Tuning a minibinder against a YdhG-like protein

The target is a YdhG-like domain-containing protein from Actinokineospora, possibly just one domain of it: MIVAQEYADRHTPAEAAAVLALHEAVTAAGPDLEVAVKYGLLMYTVDGGWKHWVAGINITRKGACLRFLWGVLLDDPLGVLRAGTSTLMTWDIPIGTEIDAAQVGAYVREAIAKRDHFKANSDDIAAVAKAVNAAKQRLR

The starting design is a 64-residue minibinder: MRELLIKLRNKVRSVGSGEDEFAKKVYEFFKKNKEKYGYEFENVEEARFFLNILKDFSDDDFVV

Backbone model:
């Protein structure tokens, strides 16, 4: 994909390799996903619905970050999702880590499958997530 | 751009019930400054959505 390659090329070779490996895993799991660079992320959605994007990728000091807008709805069998303040959760993959396309694909397919549920219930889901995450911050 | 984004994240976290009004200001800001920053939102709702993403970001989550 020319968009993903252009985004990857803004990074070091090792970072670019991680971006492209994640991109290939994401698109293999969701062949109907649309991809664009939005807000500094390589983002993925369906049906032009960028308000409810499925996944996003960017590079930080933590590595290649695979982000899920409704990460709180994912089962997360690997225990890899890091919470934000609301529904978004992030899988941080240190640069140089081999990308397991099957495991990434499982998360992406679950995210796609739960999109309609998130769209129908987003305010309630966000309210619960914010309360849970605020309670976690108070205990730390 | 990173510094601007951090300021926007901090501001949207601080406005409480004023997030919709702030989103309108952010939309108008990028519209007026499109040539400087090379970006504008399609509408206020898109700006609101962008700010919600930023609220979840730590300093390490911003693109350089």
């Amino acid at each position: 994909m020319i968009v993903a390659q252009e985004y990857a090329d803004r990074h070091t070779p090792a970072e670019a390799a991680a971006v492209l490996a994640l991109h290939e895993a994401v698109t293999a799991a969701g062949p109907d996903l649309e991809v664009a660079v939005k807000y500094g992320l390589l983002m993925y959605t369906v049906d032009g619905g960028w308000k409810h994007w499925v996944a996003g990728i960017n590079i930080t000091r933590k590595g290649a970050c695979l982000r899920f807008l409704w990460g709180v709805l994912l089962d997360d069998p690997l225990g890899v999702l890091r919470a934000g303040t609301s529904t978004l959760m992030t899988w941080d993959i240190p640069i140089g880590t081999e990308i397991d396309a099957a495991q990434v694909g499982a998360y992406v397919r679950e995210a796609i499958a739960k999109r309609d549920h998130f769209k129908a219930n987003s305010d309630d889901i966000a309210a619960v997530a914010k309360a849970v995450n605020a309670a976690k911050q108070r205990l730390r | 751009m990173r510094e601007l984004l951090i300021k926007l994240r901090n501001k949207v976290r601080s406005v409480g019930s004023g997030e919709d009004e702030f989103a309108k200001k952010v939309y108008e800001f990028f519209k007026k400054n499109k040539e400087k920053y090379g970006y504008e939102f399609e509408n206020v709702e898109e700006a609101r959505f962008f700010l919600n993403i930023l609220k979840d970001f730590s300093d390490d989550d911003f693109v350089v």

The target site spans strands and loops. It includes an aromatic patch (Tyr39, Trp50, Trp53), a loop carrying Thr85 and Leu88, and a basic cluster (Arg61, Arg67, Arg82). The binder meets it with its third helix and the flanking loops. Every structure and effect on binding described here comes from computation, not experiment. Each step changes binder residues in the best design so far, the incumbent, and is judged against it.

True or false: Phe49→Met + Phe50→Arg + Phe57→Met strengthens binding? Phe49 rests on target Tyr39, Trp50 and Lys51, Phe50 on target Tyr39, and Phe57 on target Leu41 and Arg67. False; predicted binding gets weaker, and the variant cannot be placed reliably. Losing aromatic packing probably hurts, though no single change can be blamed.

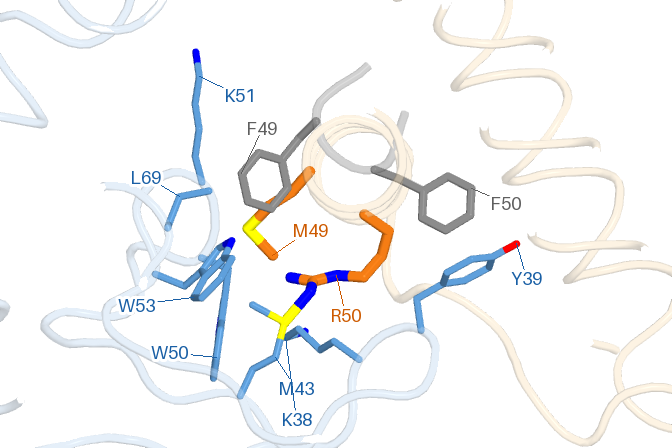
Phe49→Met and Phe50→Arg, old side chains gray and new ones orange, with target residues including Tyr39, Trp50 and Lys51 in blue. Here and below, any dashes link polar atoms that lie close in one sampled model; the text goes by what most predictions agree on, which may be fewer bonds.

How is the favourability of binding affected by Glu35→Lys + Ala47→Val + Asp56→Ser? Only Asp56 has steady contacts, hydrogen-bonding to target Thr85 and Ser86 and touching Gly84 and Leu88. Predicted favourability goes down, and the pose is uncertain. Serine may be too short for those bonds, but the other changes could contribute.

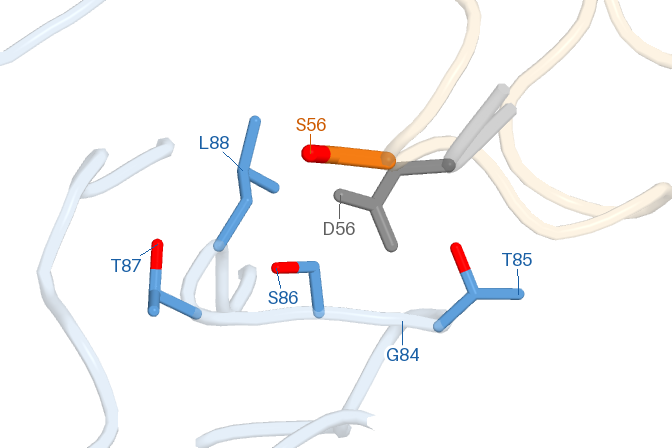
Asp56→Ser beside target Thr85, Ser86 and Leu88.

Does Phe49→Trp, enlarging the ring against target Tyr39, Trp50 and Lys51, make a better, worse or equivalent binder? Equivalent, by prediction, so the incumbent stays. There is no dependable structure to show how the larger ring sits.

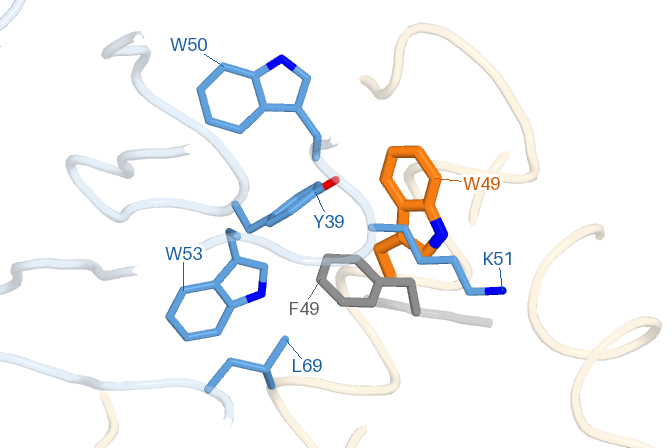
Phe49→Trp with target Tyr39, Trp50, Lys51 and Trp53.

Is it true that Tyr39→Phe + Glu46→Asp + Asp60→Glu strengthens binding? The binder's own Tyr39 grazes target Tyr39, Glu46 brushes target Lys38 and Tyr39, and Asp60 forms a salt bridge with target Arg61. No; modelled binding weakens. Each change is chemically conservative, and without a trustworthy pose the cause stays open.

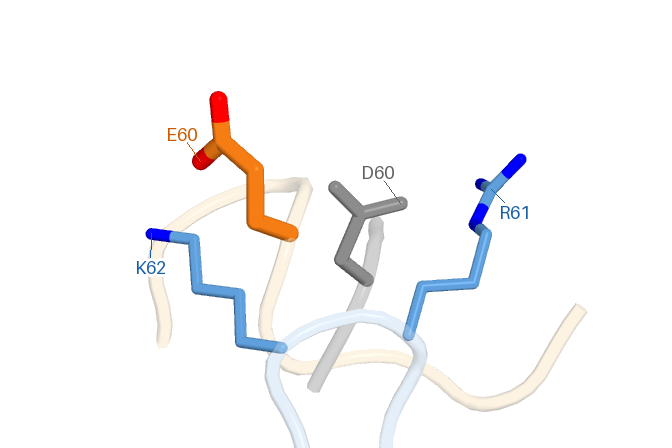
Asp60→Glu near target Arg61 and Lys62.

What happens to the favourability of binding with Glu46→Val + Lys55→Thr + Asp56→Glu? Glu46 lightly touches target Lys38 and Tyr39, Lys55 lies near the like charge of target Lys130, and Asp56 bonds to the target's Thr85 loop. It is predicted to fall. The binder's placement is unclear, and the effects cannot be separated here.

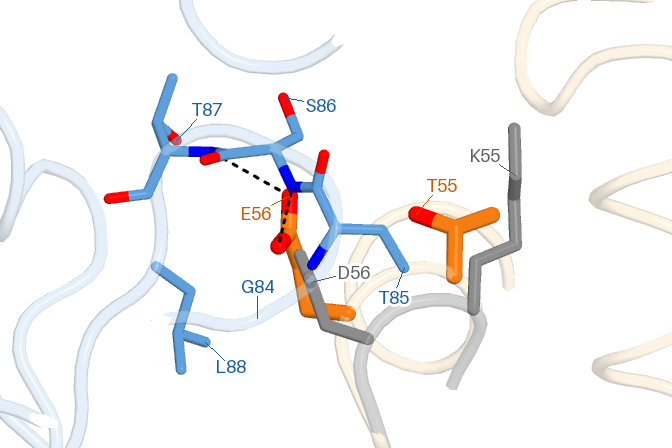
Asp56→Glu and Lys55→Thr beside the target loop from Gly84 to Leu88.

Take Phe50→Arg alone, replacing a ring that leans on target Tyr39: better, worse or equivalent? A worse binder is predicted, with no settled pose. A flexible, charged side chain is probably a poor substitute for ring-to-ring packing, which could also explain part of the first step's loss.

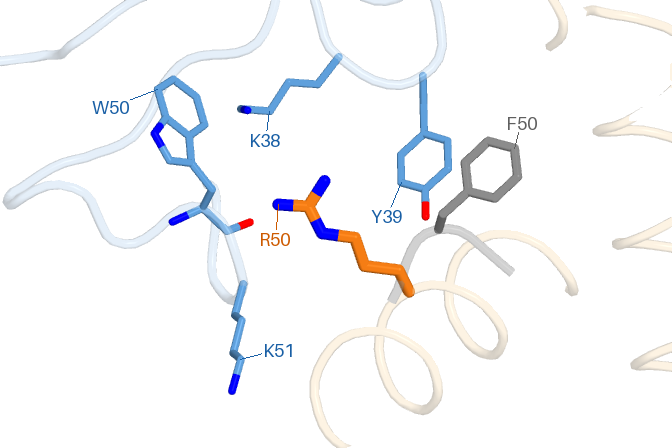
Phe50→Arg with target Lys38, Tyr39 and Trp50.

True or false: Asp56→Glu alone, lengthening the acid that bonds to target Thr85 and Ser86, strengthens binding? False; predicted binding is essentially unchanged, and the incumbent stays. Glutamate keeps those hydrogen bonds and lies against target Ser86 and Leu88, while binder Asp61 loses its backbone bond to target Asn58. The loop seems to accept either acid, so the earlier loss involving Glu56 more likely reflects its companion changes or the combination.

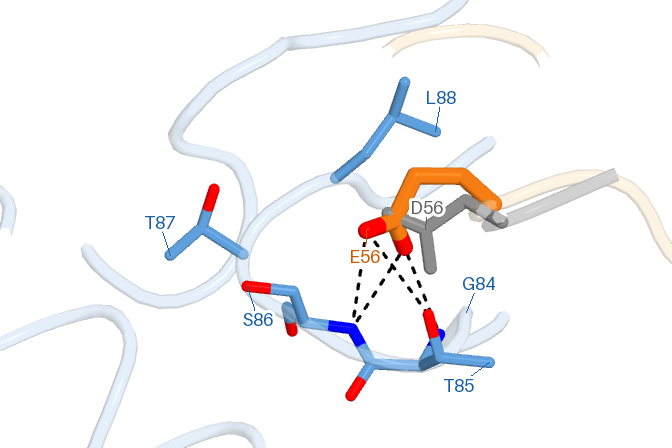
Asp56→Glu with target Thr85, Ser86 and Leu88.

How does the favourability of binding respond to Glu45→Gln + Lys55→Ala + Asp61→Gln? Glu45 pairs with target Lys51, Lys55 is near target Lys130, and Asp61 forms salt bridges with target Arg67 and Arg82. It goes down in the calculation, and no reliable pose emerges. Neutralizing acids that face positive charges is a plausible cause, though none is tested alone.

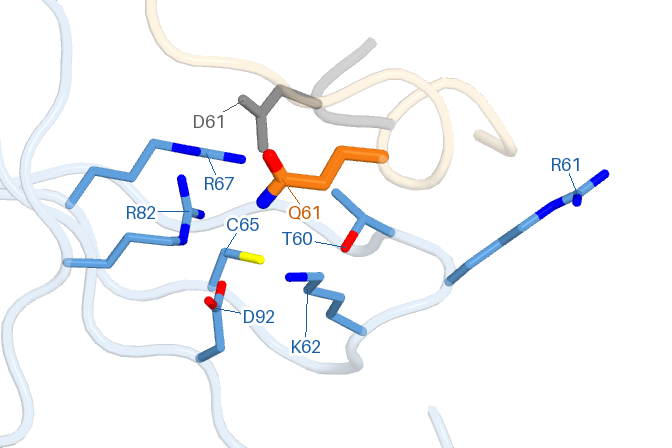
Asp61→Gln near target Arg67, Arg82 and Asp92.

Consider Val44→Pro + Phe62→Ile + Val64→Asp, in the third helix and the tail, where none of the old residues steadily touches the target: better, worse or equivalent? Better, by prediction, and all three changes pass into the new incumbent. The new residues make no steady contact either. Binder Phe49 gains packing against target Met43, and binder Asp61 loses its backbone bond to target Asn58. These contacts do not clearly explain the gain, which may come from the binder's own conformation.

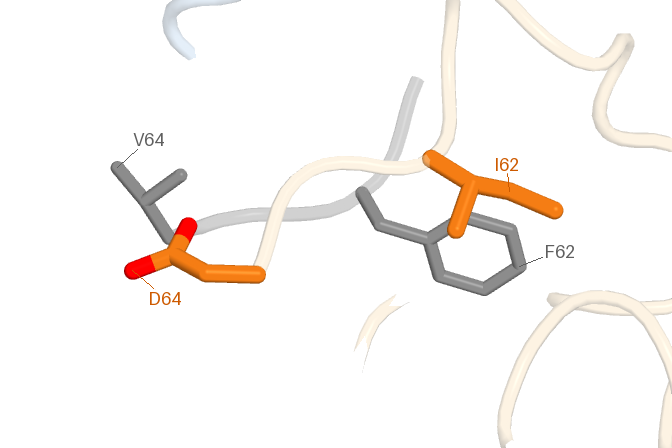
Val64→Asp and Phe62→Ile, with no target residue close enough to draw.

Does Asp59→Gln, at a loop position with no lasting target contact, strengthen binding? No; computed binding is about the same, and the change is dropped. Glutamine also stays clear of the target, so this charge appears to matter little, although some contacts shift elsewhere.

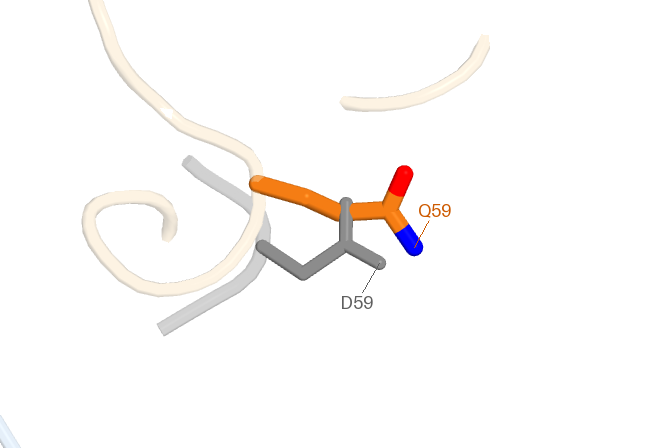
Asp59→Gln, with no target residue near enough to show.

How is the favourability of binding affected by Phe57→Pro, in the loop where the phenyl ring lies against target Arg67? It is predicted to drop sharply, and the pose becomes doubtful. Proline offers no flat face for arginine to pack against and also restricts the backbone; either could explain the loss.

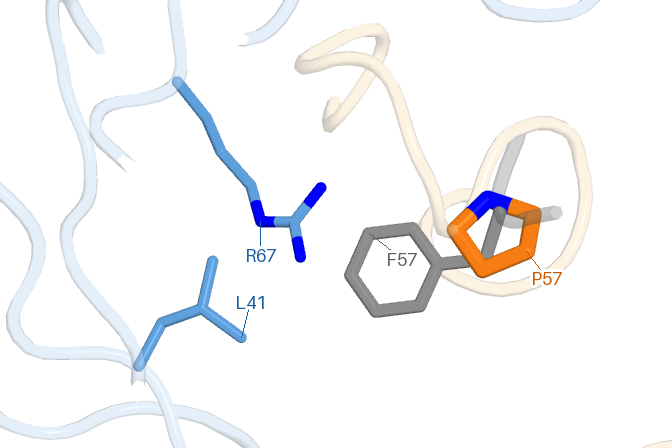
Phe57→Pro laid onto the earlier design's pose, with target Leu41 and Arg67.

Is Arg2→Glu + Glu42→Asp + Ile53→Phe better, worse or equivalent? Arg2 is near the like charge of target Arg61, Glu42 has no steady contact, and Ile53 nestles against target Tyr39, Met43 and Trp53. The predicted binder is worse, and its position unresolved. Phenylalanine may crowd the space isoleucine fills, but the other changes cannot be excluded.

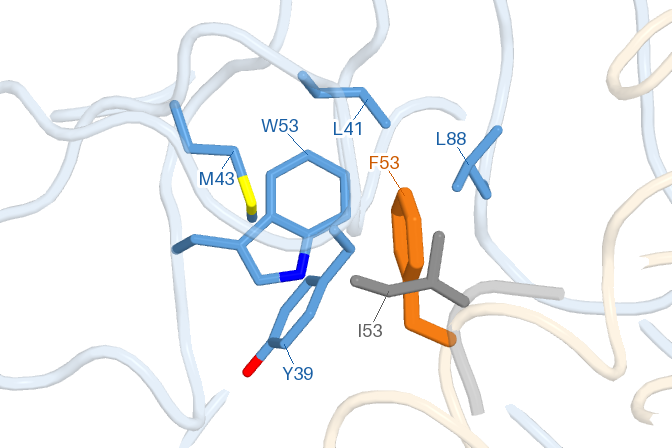
Ile53→Phe among target Tyr39, Met43 and Trp53.

True or false: Phe49→Ile strengthens binding? In the incumbent, this ring touches target Lys38, Tyr39, Met43, Trp50 and Trp53. True; predicted binding improves greatly, and the change is kept. Ile49 sits against target Tyr39, Trp50 and Lys51, while binder Glu46 trades a backbone hydrogen bond to target Tyr39 for a salt bridge with target Lys38. Since tryptophan made little difference earlier, size alone is an unlikely explanation; the branched shape may simply fit better.

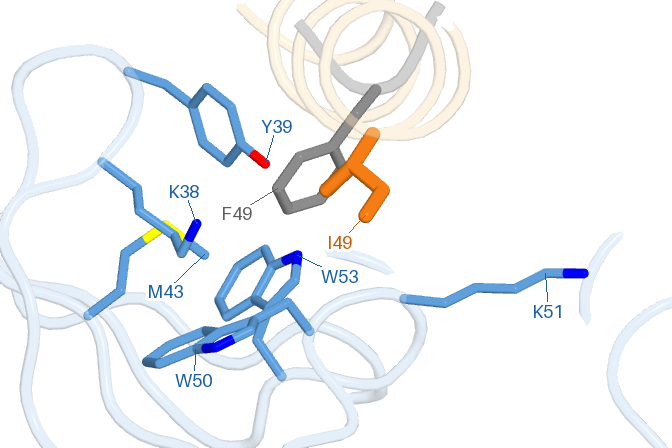
Phe49→Ile with target Tyr39, Trp50, Lys51 and Trp53.

What does Glu46→Asp do to the favourability of binding, now that Glu46 pairs with target Lys38 and hydrogen-bonds to target Tyr39? It goes up in the model, and Asp46 joins the incumbent. The salt bridge is gone, but the shorter residue keeps a hydrogen bond to that tyrosine, regains the backbone bond and packs against it. Closer engagement of the tyrosine seems worth more than the ion pair. This same change was part of a losing group earlier, so a group's result need not apply to each member.

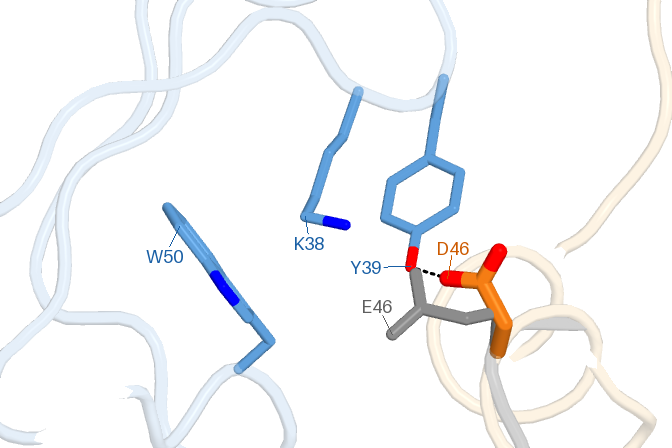
Glu46→Asp beside target Lys38, Tyr39 and Trp50.

Weigh Lys55→His, replacing the positive charge near target Lys130: better, worse or equivalent? A better binder is predicted, and it becomes the incumbent. His55 packs against target Thr85 and hydrogen-bonds to it through backbone and side chain. Binder Asp60 gains packing and a backbone bond with target Arg61, while binder Asp56 loses its contacts with target Ser86 and its bond to the Thr85 side chain. Reduced repulsion and the new polar contacts probably both help.

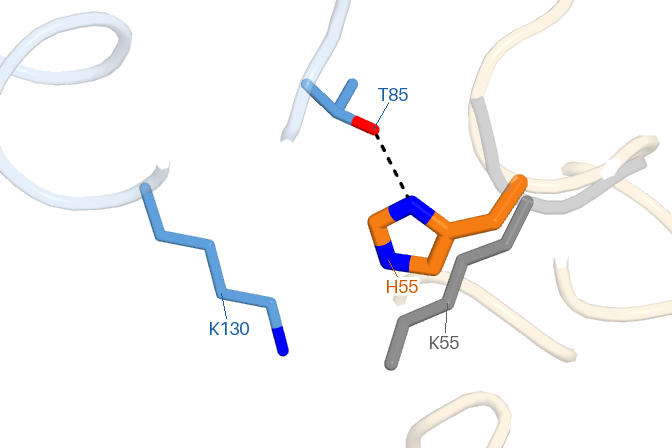
Lys55→His with target Thr85 and Lys130.

Is it true that Asp56→Leu strengthens binding? Asp56 now bonds to the backbone of target Thr85 and touches target Leu88. No; predicted binding gets far weaker, and the variant has no credible pose. Leucine is similar in shape, but its side chain cannot accept a hydrogen bond. With glutamate tolerated, this suggests that the loop needs a polar partner, probably an acid.

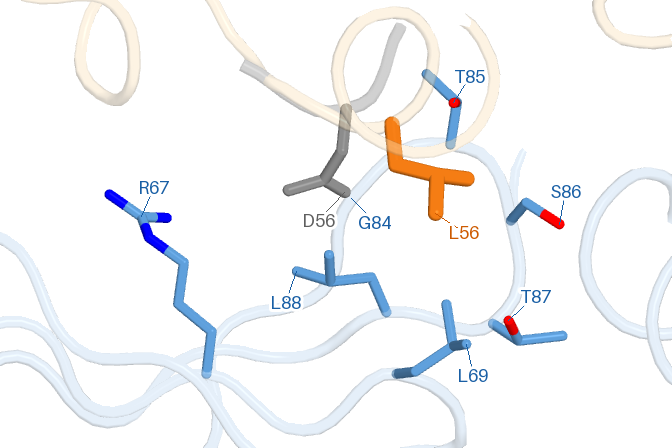
Asp56→Leu beside target Thr85, Ser86 and Leu88.

The best design overall carries Val44→Pro + Glu46→Asp + Phe49→Ile + Lys55→His + Phe62→Ile + Val64→Asp. It is predicted to bind far better than the start, with a confidently modelled interface.

Its sequence is: MRELLIKLRNKVRSVGSGEDEFAKKVYEFFKKNKEKYGYEFENPEDARIFLNILHDFSDDDIVD

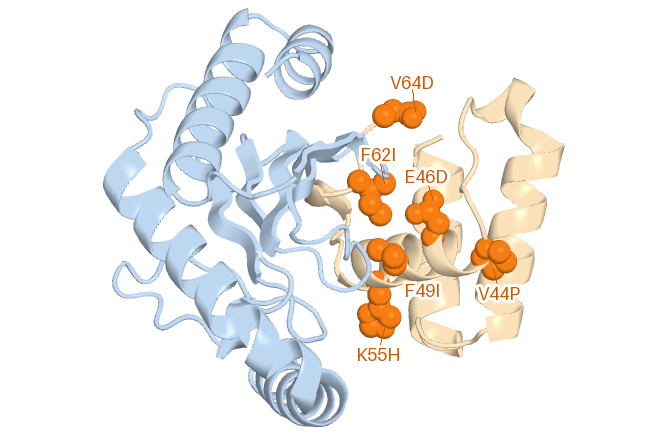
The whole final complex, target pale blue and binder pale orange, with side chains that differ from the start as orange spheres.

The predictions favor a binder that surrounds target Tyr39, with a short acid at binder position 46, isoleucine at 49, phenylalanine at 50 and, less certainly, isoleucine at 53. Against the target's Thr85 loop, they favor histidine over lysine at 55 and an acid at 56. The target's arginines appear suited by an aromatic ring at 57 and acids at 60 and 61, though those acids are changed only in groups. Pro44, Ile62 and Asp64 help as a set, without steady contact. The clearest things to avoid are arginine at 50, leucine at 56 and proline at 57.